Nanobody variants against a YbaB/EbfC family protein

The target is a YbaB/EbfC DNA-binding family protein from Thermomonosporaceae.

Target sequence: MSEFGDLANMDIDRLLRISEEYSAKVQEMQERSADLKGHAESKDRRIKVTCTVDGGITDIDIDPRAMRMSAANFAETLKTLIHEANADLQRQLSELMTETYGAEANPLSFKDNQKEAHERVEAAAAMFDRTLEDAMTELSRISKQLGL

Starting nanobody, numbered sequentially rather than by an antibody scheme: EVQLLESGGGEVQPGGSLRLSCAASGFTVSSYIMSWYRQAPGKQREWVSTIETDGDIDYAESVKGRFTISRDNAKNTLYLQMSSLRAEDTAVYYCAALYYTGKWISIPGNNARMYWGQGTLVTVKP

Co-folded model of the target and the binder:
């Protein structure tokens, strides 16, 4: 009686610890990524753009002297800075993924010889995401079964 | 209420001179960044000249040496002295006042206001 109960408890306890560890990593990633900011500024430093993961473009800071350029030049400068700010944010996200999950699990970590590396990264990311998704689904099911 | 009223526009011959005035009310011209812009028919509005709150002055390349911006704080008036006028100087000239807090104009912070006059027409006859 207790032997089967101990095995069931041990399997459940291990499953819960695995789910808790993955949930903690997901939460850490979400919290730290929310604080990341991508930045870009124009060559004359008169226009600065800031973006975040959840907020998109959150700040555009303009020295009044930038208002002296034509509307067309101003729009083109902003488009360039938005692309650069997003690229800067993506670099930081890639570094955070590597720090949190390791380089082999990071789908944003690319190298030369890209096809083989890309396929391995995609496969690892898919396995990692599916395992995490499965763990969250199972935790939700157990929570409902317990009436929580 | 901030208001800007341009005057002094009119017709001139090429090579002639004209002085534009911009009477300001509701603020002190030395406390705002004051600028002249112009718009020819069918073209984008174009920056002409600015005098900063600290008195620093700059001009568009197309008018350097021919136009002089100044302000008279006692009369609360901005001026544009135009000389050696050319046909391409024909435009509606606008006075503009910019106020902002802090070091930067920030969006979406809405920390800046820009005010425009109604404009005054300058015509340089061919």
């Amino acid at each position: 009686m207790s032997e089967f109960g101990d095995l069931a408890n041990m399997d459940i306890d291990r499953l819960l610890r695995i789910s808790e560890e993955y949930s903690a990593k997901v939460q850490e990633m979400q919290e730290r990524s929310a604080d990341l900011k991508g930045h870009a500024e124009s060559k004359d430093r008169r226009i600065k753009v800031t973006c975040t993961v959840d907020g998109g473009i959150t700040d555009i800071d303009i020295d009044p002297r930038a208002m002296r350029m034509s509307a067309a030049n101003f729009a083109e400068t902003l488009k360039t800075l938005i692309h650069e700010a997003n690229a800067d944010l993506q670099r930081q996200l890639s570094e955070l993924m590597t720090e949190t999950y390791g380089a082999e699990a990071n789908p944003l970590s690319f190298k030369d010889n890209q096809k083989e590396a890309h396929e391995r990264v995609e496969a690892a990311a898919a396995m990692f995401d599916r395992t995490l998704e499965d763990a969250m689904t199972e935790l939700s099911r157990i929570s409902k079964q317990l009436g929580l | 209420e901030v208001q800007l009223l341009e005057s002094g526009g009119g017709e001139v011959q090429p090579g002639g001179s004209l002085r534009l005035s911009c009477a300001a009310s509701g603020f002190t011209v030395s406390s705002y960044i004051m600028s002249w812009y112009r718009q020819a028919p069918g073209k984008q509005r174009e920056w002409v000249s600015t005098i900063e709150t600290d008195g620093d002055i700059d001009y568009a390349e197309s008018v350097k040496g021919r136009f002089t911006i100044s302000r008279d704080n006692a009369k609360n008036t901005l001026y544009l002295q135009m000389s050696s006028l050319r046909a391409e100087d024909t435009a509606v000239y606008y006075c503009a006042a910019l106020y902002y807090t802090g070091k930067w104009i920030s969006i979406p912070g809405n920390n800046a206001r820009m005010y425009w006059g109604q404009g005054t027409l300058v015509t340089v006859k061919p």

All structures and outcomes here are computed rather than measured, so real binding may differ from these predictions.

1. Q: How does L98W+P108H, in the binder's CDR3, compare with the starting design? A: It ranks far lower, and the start remains the incumbent, the best design so far. Binder L98 originally rests against target P64, while P108 only grazes target T58. The variant cannot be placed reliably on the target. Tryptophan may be too bulky, or losing proline may alter the loop, but the two effects cannot be separated.

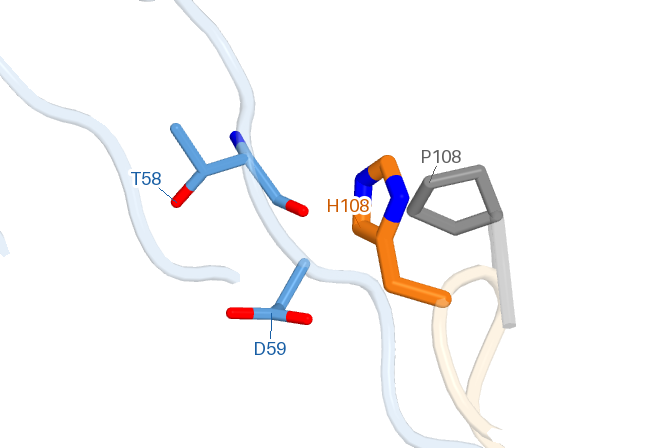
P108H near target T58 and D59, with the old side chain gray, the new one orange and target residues blue. These views use one predicted model apiece and draw its polar contacts as dashes; the text follows the consensus of the predictions, so the two can differ.

2. Q: What does I105Y in CDR3 do? A: It is expected to reduce affinity sharply. In the incumbent, I105 forms a backbone-to-backbone hydrogen bond with target I62 and lies against target I62 and P64. With tyrosine, no dependable binding arrangement emerges, suggesting that a large ring with a polar tip fits this nonpolar spot poorly.

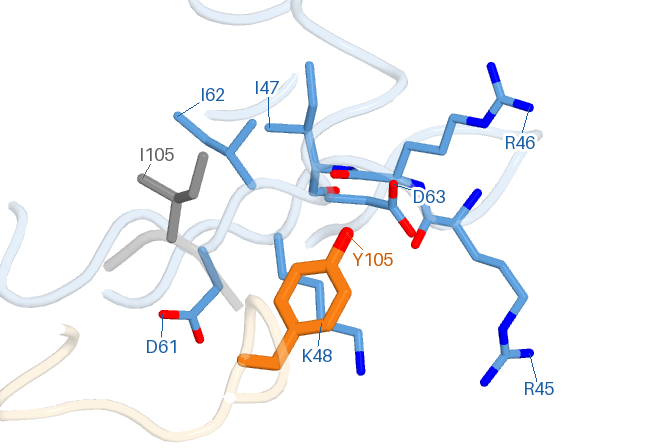
I105Y, overlaid on the earlier design's pose, near target R46, K48, D61 and I62.

3. Q: How does the CDR3 pair S106R+I107M fare? A: It ranks higher and becomes the incumbent. Binder S106 had a hydrogen bond to target D61, whereas arginine only brushes target I60 and D61. At binder position 107, the backbone bond to target I60 persists, and methionine adds packing against target I60, I62, L139 and I142. A flexible side chain reaching this hydrophobic patch is a plausible benefit, although neither mutation is tested alone.

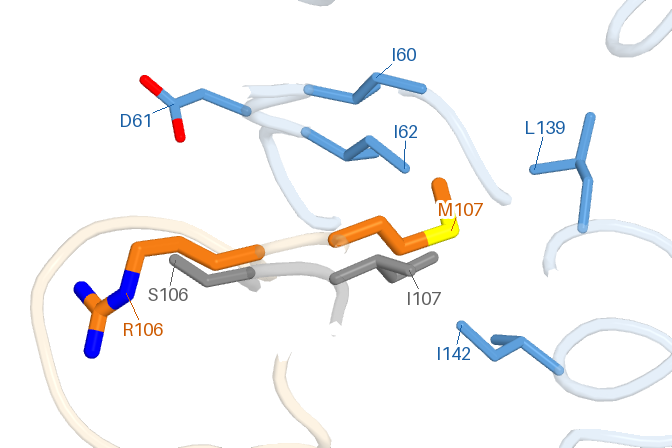
S106R+I107M near target I60, D61, I62, L139 and I142, with the old binder overlaid on the new pose.

4. Q: What follows from M107W? A: The ranking is essentially unchanged, and methionine stays. Tryptophan preserves the backbone bond to target I60 and contacts target I60 and I142, but gives up I62 and L139. Its broad ring may compensate for the packing it loses.

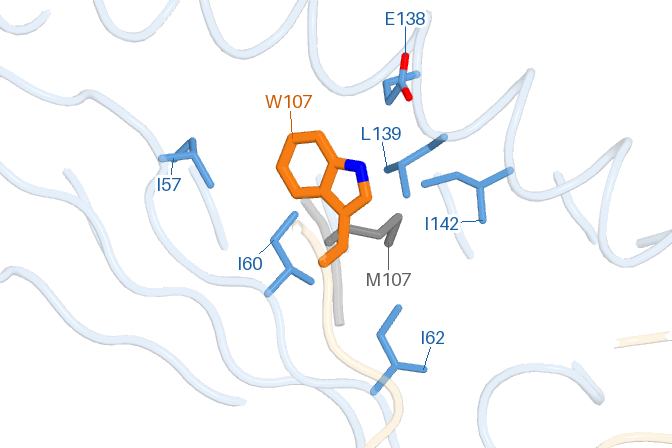
M107W among target I60, I62, L139 and I142.

5. Q: Where does D58E+I105L, spanning CDR2 and CDR3, rank? A: Far below the incumbent. Before the change, binder D58 makes a salt bridge with target R68, and binder I105 sits against target I62, P64 and M67. Afterward, the binder's placement is uncertain. Both mutations preserve chemical character, so side-chain length or branching probably matters at one or both positions.

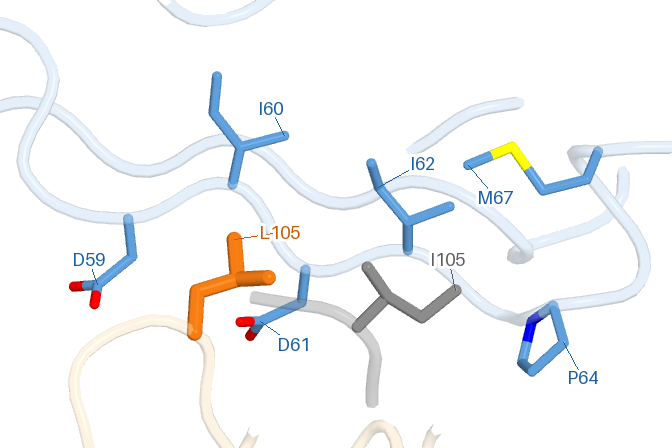
I105L, overlaid on the earlier design's pose, near target I62, P64 and M67.

6. Q: What is the effect of D58R+R113K, also in CDR2 and CDR3? A: The pair is computed to be strongly unfavorable. Binder R113 makes only a glancing contact with target Q145, and lysine keeps its charge. D58R, however, turns a salt-bridge partner of target R68 into another positive group. Repulsion is a reasonable suspect, but there is no trustworthy model of this complex, and the mutations come together.

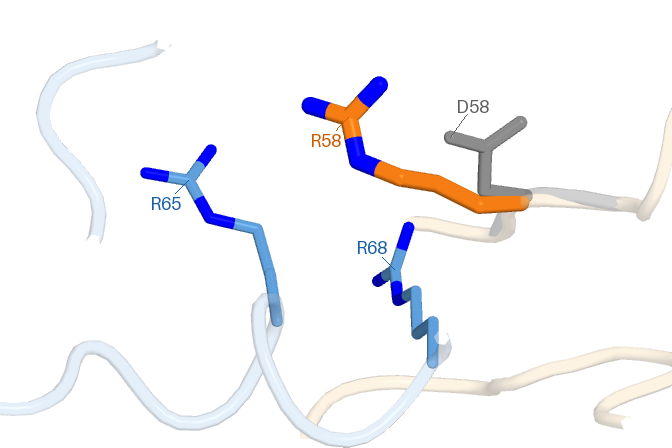
D58R, overlaid on the earlier design's pose, near target R65 and R68.

7. Q: How does E52Q in CDR2 compare? A: It ranks much worse. Binder E52 forms a salt bridge with target R68, and the glutamine variant finds no convincing position on the target. Glutamine is nearly the same size as glutamate and can still form hydrogen bonds, so this single mutation points to the negative charge as the feature that matters.

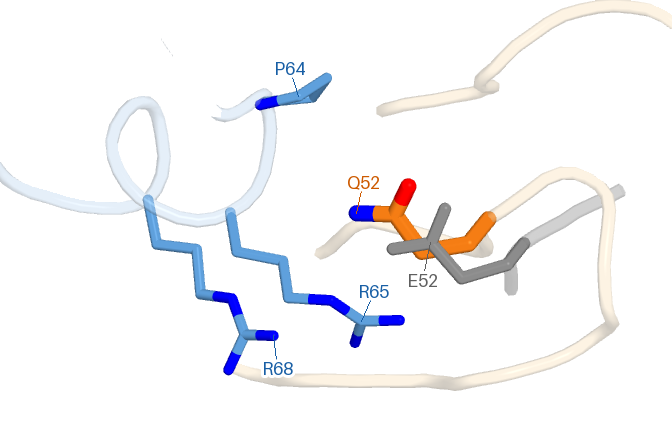
E52Q beside target P64, R65 and R68.

8. Q: What happens with M107L in CDR3? A: It ranks about level with the incumbent, which is retained. Leucine keeps the backbone bond to target I60, but packs only against target I62, where methionine also reaches I60, L139 and I142. The contacts do not explain why this narrower packing carries no clear cost.

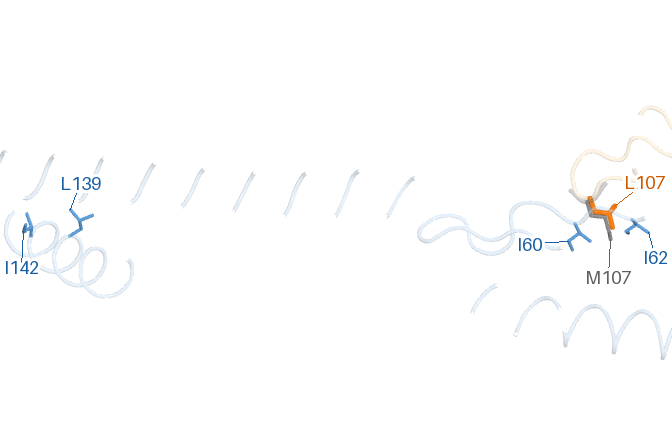
M107L among target I60, I62, L139 and I142.

9. Q: What does R106K in CDR3 do? A: It is expected to enhance affinity and is carried forward. Arginine only skims target I60 and D61, whereas lysine lies against D61 and forms a salt bridge with it. Both side chains are positive, so the difference is probably geometric: the shorter lysine seems better able to place its charge beside this aspartate on the target's strand.

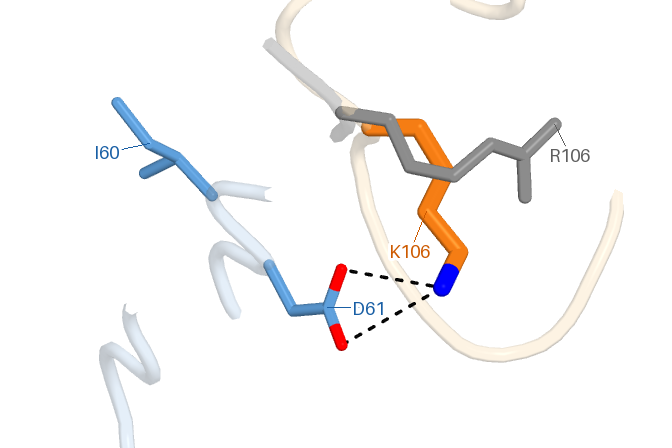
R106K beside target I60 and D61.

10. Q: How does I33F in CDR1 fare? A: It is computed to be roughly neutral, so isoleucine stays. Both the old and new side chains rest on target P64. The aromatic ring finds no additional partner, and either hydrophobic residue appears adequate for covering this side of the proline.

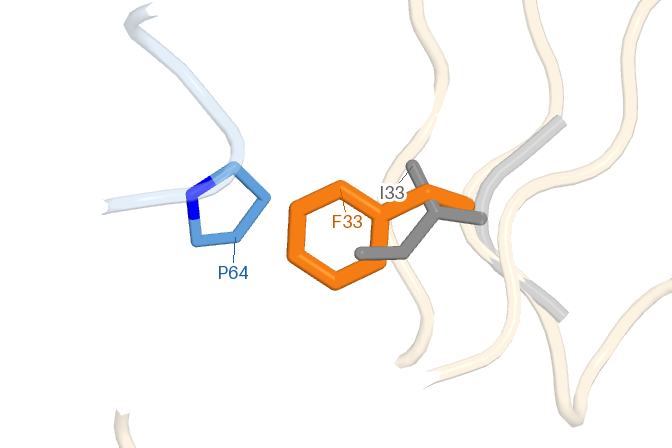
I33F beside target P64.

11. Q: Where does the CDR3 pair K103D+I105G rank? A: Much lower than the incumbent. Binder K103 has no consistent target partner, while I105 bonds to the backbone of target I62 and nestles against I62 and P64. The variant yields no reliable complex. Glycine removes the packing side chain and may loosen the backbone, though the charge reversal at binder position 103 could also contribute.

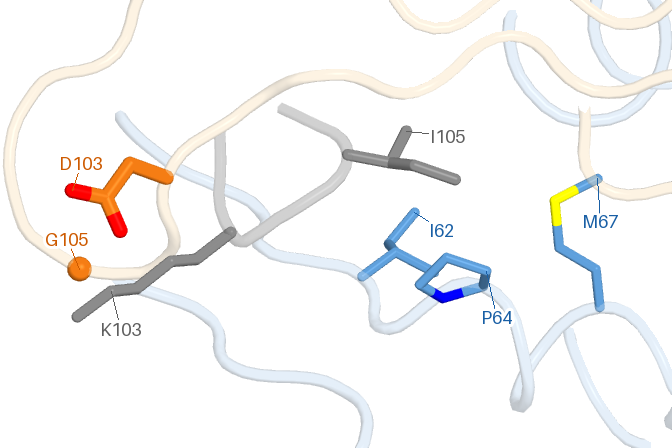
K103D+I105G, overlaid on the earlier design's pose, with target I62, P64 and M67.

12. Q: What is the effect of K106T in CDR3? A: A large reduction in affinity is expected. Lysine's salt bridge and packing with target D61 disappear, leaving threonine in only faint contact with target I60 and D61. Taken with R106K, this suggests that the position benefits from a positive charge that actually reaches the aspartate.

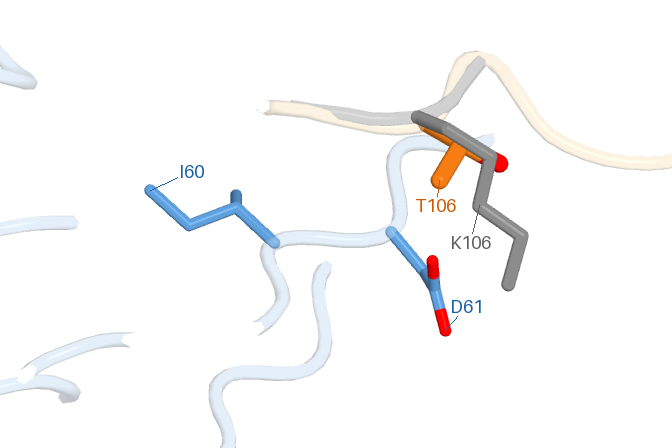
K106T beside target I60 and D61.

13. Q: How does W104R in CDR3 compare? A: It ranks far worse. Tryptophan spreads across target R46, K48, D61, I62 and D63. Arginine retains packing with the last three, forms salt bridges with D61 and D63, and hydrogen-bonds to the backbones of target R45 and R46. Elsewhere, hydrogen bonds appear from binder R45 to the backbone of target G147 and from binder N110 to target Q145. However, the new positive charge lies close to target K48. That repulsion and the lost aromatic surface probably outweigh the added polar contacts.

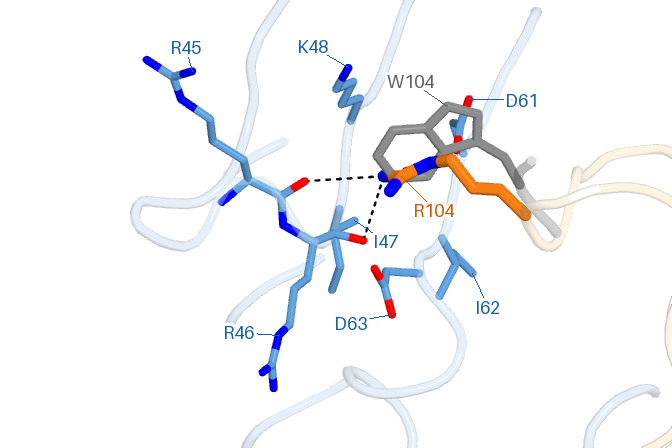
W104R among target R45, R46, K48, D61, I62 and D63.

14. Q: What happens with Y100L+M107F in CDR3? A: The pair is computed to be favorable and joins the incumbent. Leucine touches target P64, as tyrosine did. Phenylalanine keeps the backbone bond to target I60 and the contacts that methionine makes at this stage with target I62, I142 and L146, and adds Q145. Hydrogen bonds appear between the backbone of binder A112 and target Q145, and between binder W116 and the backbone of target L146. Binder K106 loses its packing against target D61 but retains the salt bridge. Closer engagement of the target helix bearing Q145 may explain the gain, though neither mutation can be credited alone.

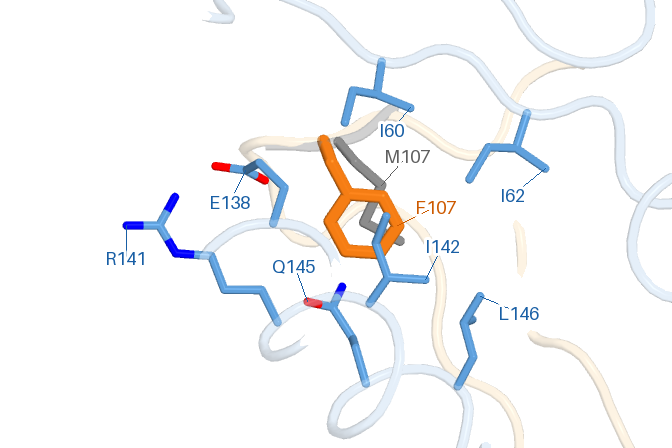
M107F among target I60, I62, I142, Q145 and L146.

15. Q: How does the CDR3 pair W104G+F107I fare? A: It falls far lower in the ranking. Glycine removes the ring that covers target R46, K48 and D61 through D63, while isoleucine replaces the ring reaching target I62, I142, Q145 and L146. The prediction no longer settles on a binding mode. Lost packing at either site could be responsible.

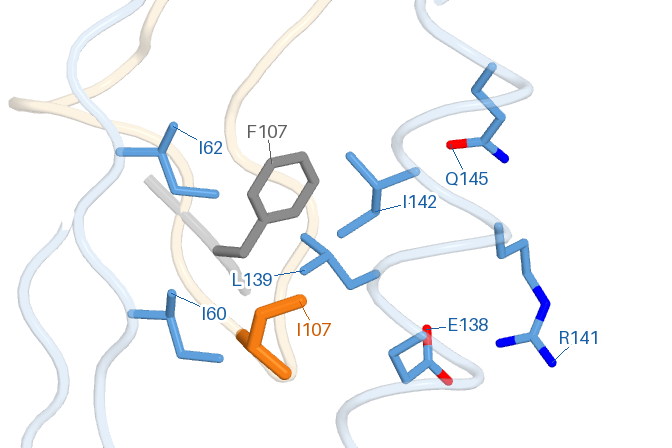
F107I among target I60, I62, L139, I142 and Q145.

16. Q: What does F107E do? A: It is computed to be highly unfavorable. Phenylalanine occupies a largely nonpolar patch between target I62 and the helix carrying I142 and L146. With glutamate, the binder has no credible placement. Burying a charge there is probably costly, which fits the tolerance for hydrophobic methionine, leucine and tryptophan.

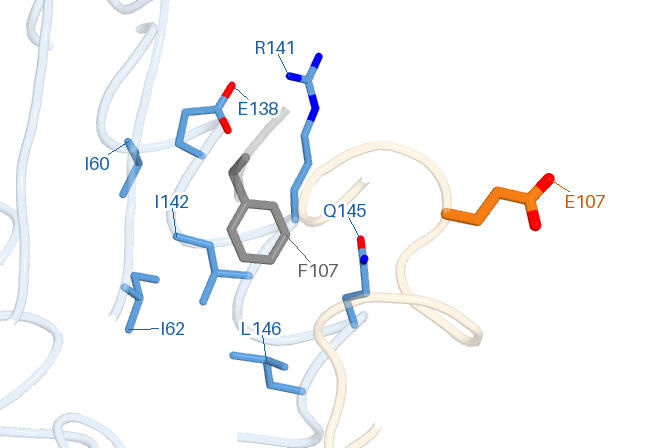
F107E, overlaid on the earlier design's pose, near target I62, E138, I142 and L146.

17. Q: What follows from W104G+K106T in CDR3? A: Affinity is expected to drop steeply. The pair removes both tryptophan's broad contact around target D61 and lysine's salt bridge to that residue, and the resulting complex is too uncertain to interpret. K106T already ranks far lower by itself, so this variant does not reveal the separate cost of W104G.

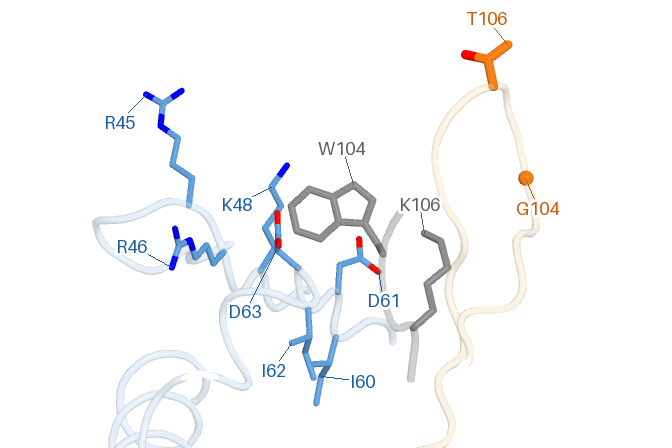
W104G+K106T, overlaid on the earlier design's pose, near target R46, K48, D61 and D63.

18. Q: Where does L98Y in CDR3 rank? A: Lower than the incumbent, so leucine stays. Tyrosine trades leucine's contact with target P64 for one with target M67, and the backbone of binder A112 loses its hydrogen bond to target Q145. The larger side chain may shift the loop enough to disturb contacts beyond its own position.

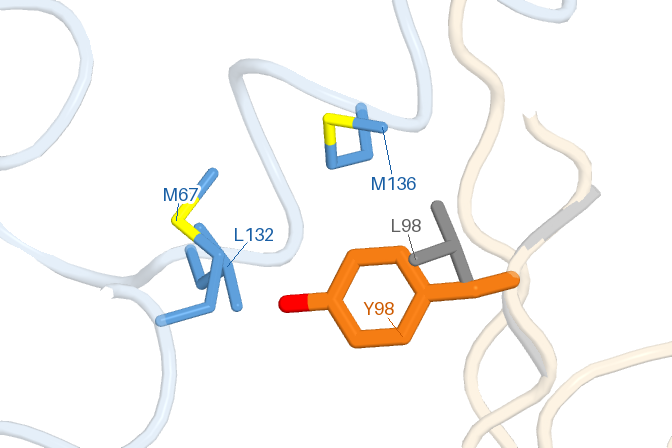
L98Y near target M67, L132 and M136, with the old binder overlaid on the new pose.

The best design overall is variant 14, which carries Y100L+S106K+I107F relative to the start. It ranks far higher than the starting design, and its interface is predicted with confidence.

Final sequence: EVQLLESGGGEVQPGGSLRLSCAASGFTVSSYIMSWYRQAPGKQREWVSTIETDGDIDYAESVKGRFTISRDNAKNTLYLQMSSLRAEDTAVYYCAALYLTGKWIKFPGNNARMYWGQGTLVTVKP

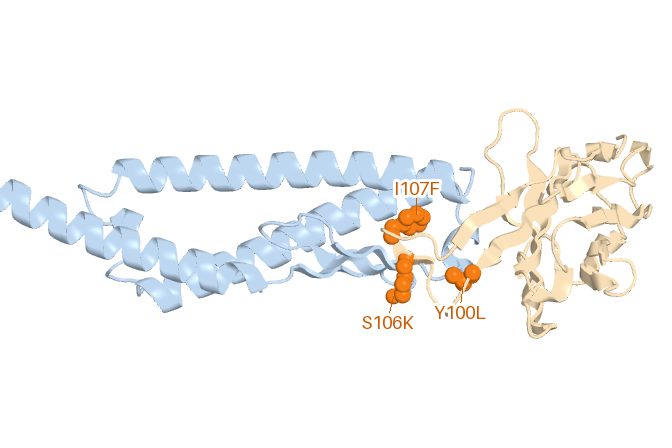
The whole final complex, with the target pale blue, the binder pale orange and side chains that differ from the start as orange spheres.

The predictions favor a binder whose CDR3 runs along the target strand from I60 to I62, held by backbone hydrogen bonds from binder positions 105 and 107. Within that binder segment, they favor a broad tryptophan ring at 104, isoleucine at 105, and lysine at 106 to pair with target D61. Position 107 suits a hydrophobic side chain reaching toward target I142 and L146. Several are tolerated, and the best design has phenylalanine, with binder G109, A112, M114 and W116 adding hydrogen bonds to target Q145 or L146.

Around target P64, the favored design places nonpolar side chains at binder positions 33, 98 and 100. Near target R68, the predictions favor keeping CDR2 acidic: D58 makes the salt bridge in the final complex, while the case for E52 rests on E52Q. The binder's framework also takes part, with Y37 meeting target M67, W47 meeting target R68, and Q44 meeting target S70 and A72.

The changes to avoid in the binder, by these predictions, are a bulky aromatic at 98 or 105, arginine at 104, threonine at 106, a negative charge at 107, and loss of the charge at 52. Extra polar contacts do not necessarily make up for lost packing, and even chemically similar side chains can rank differently.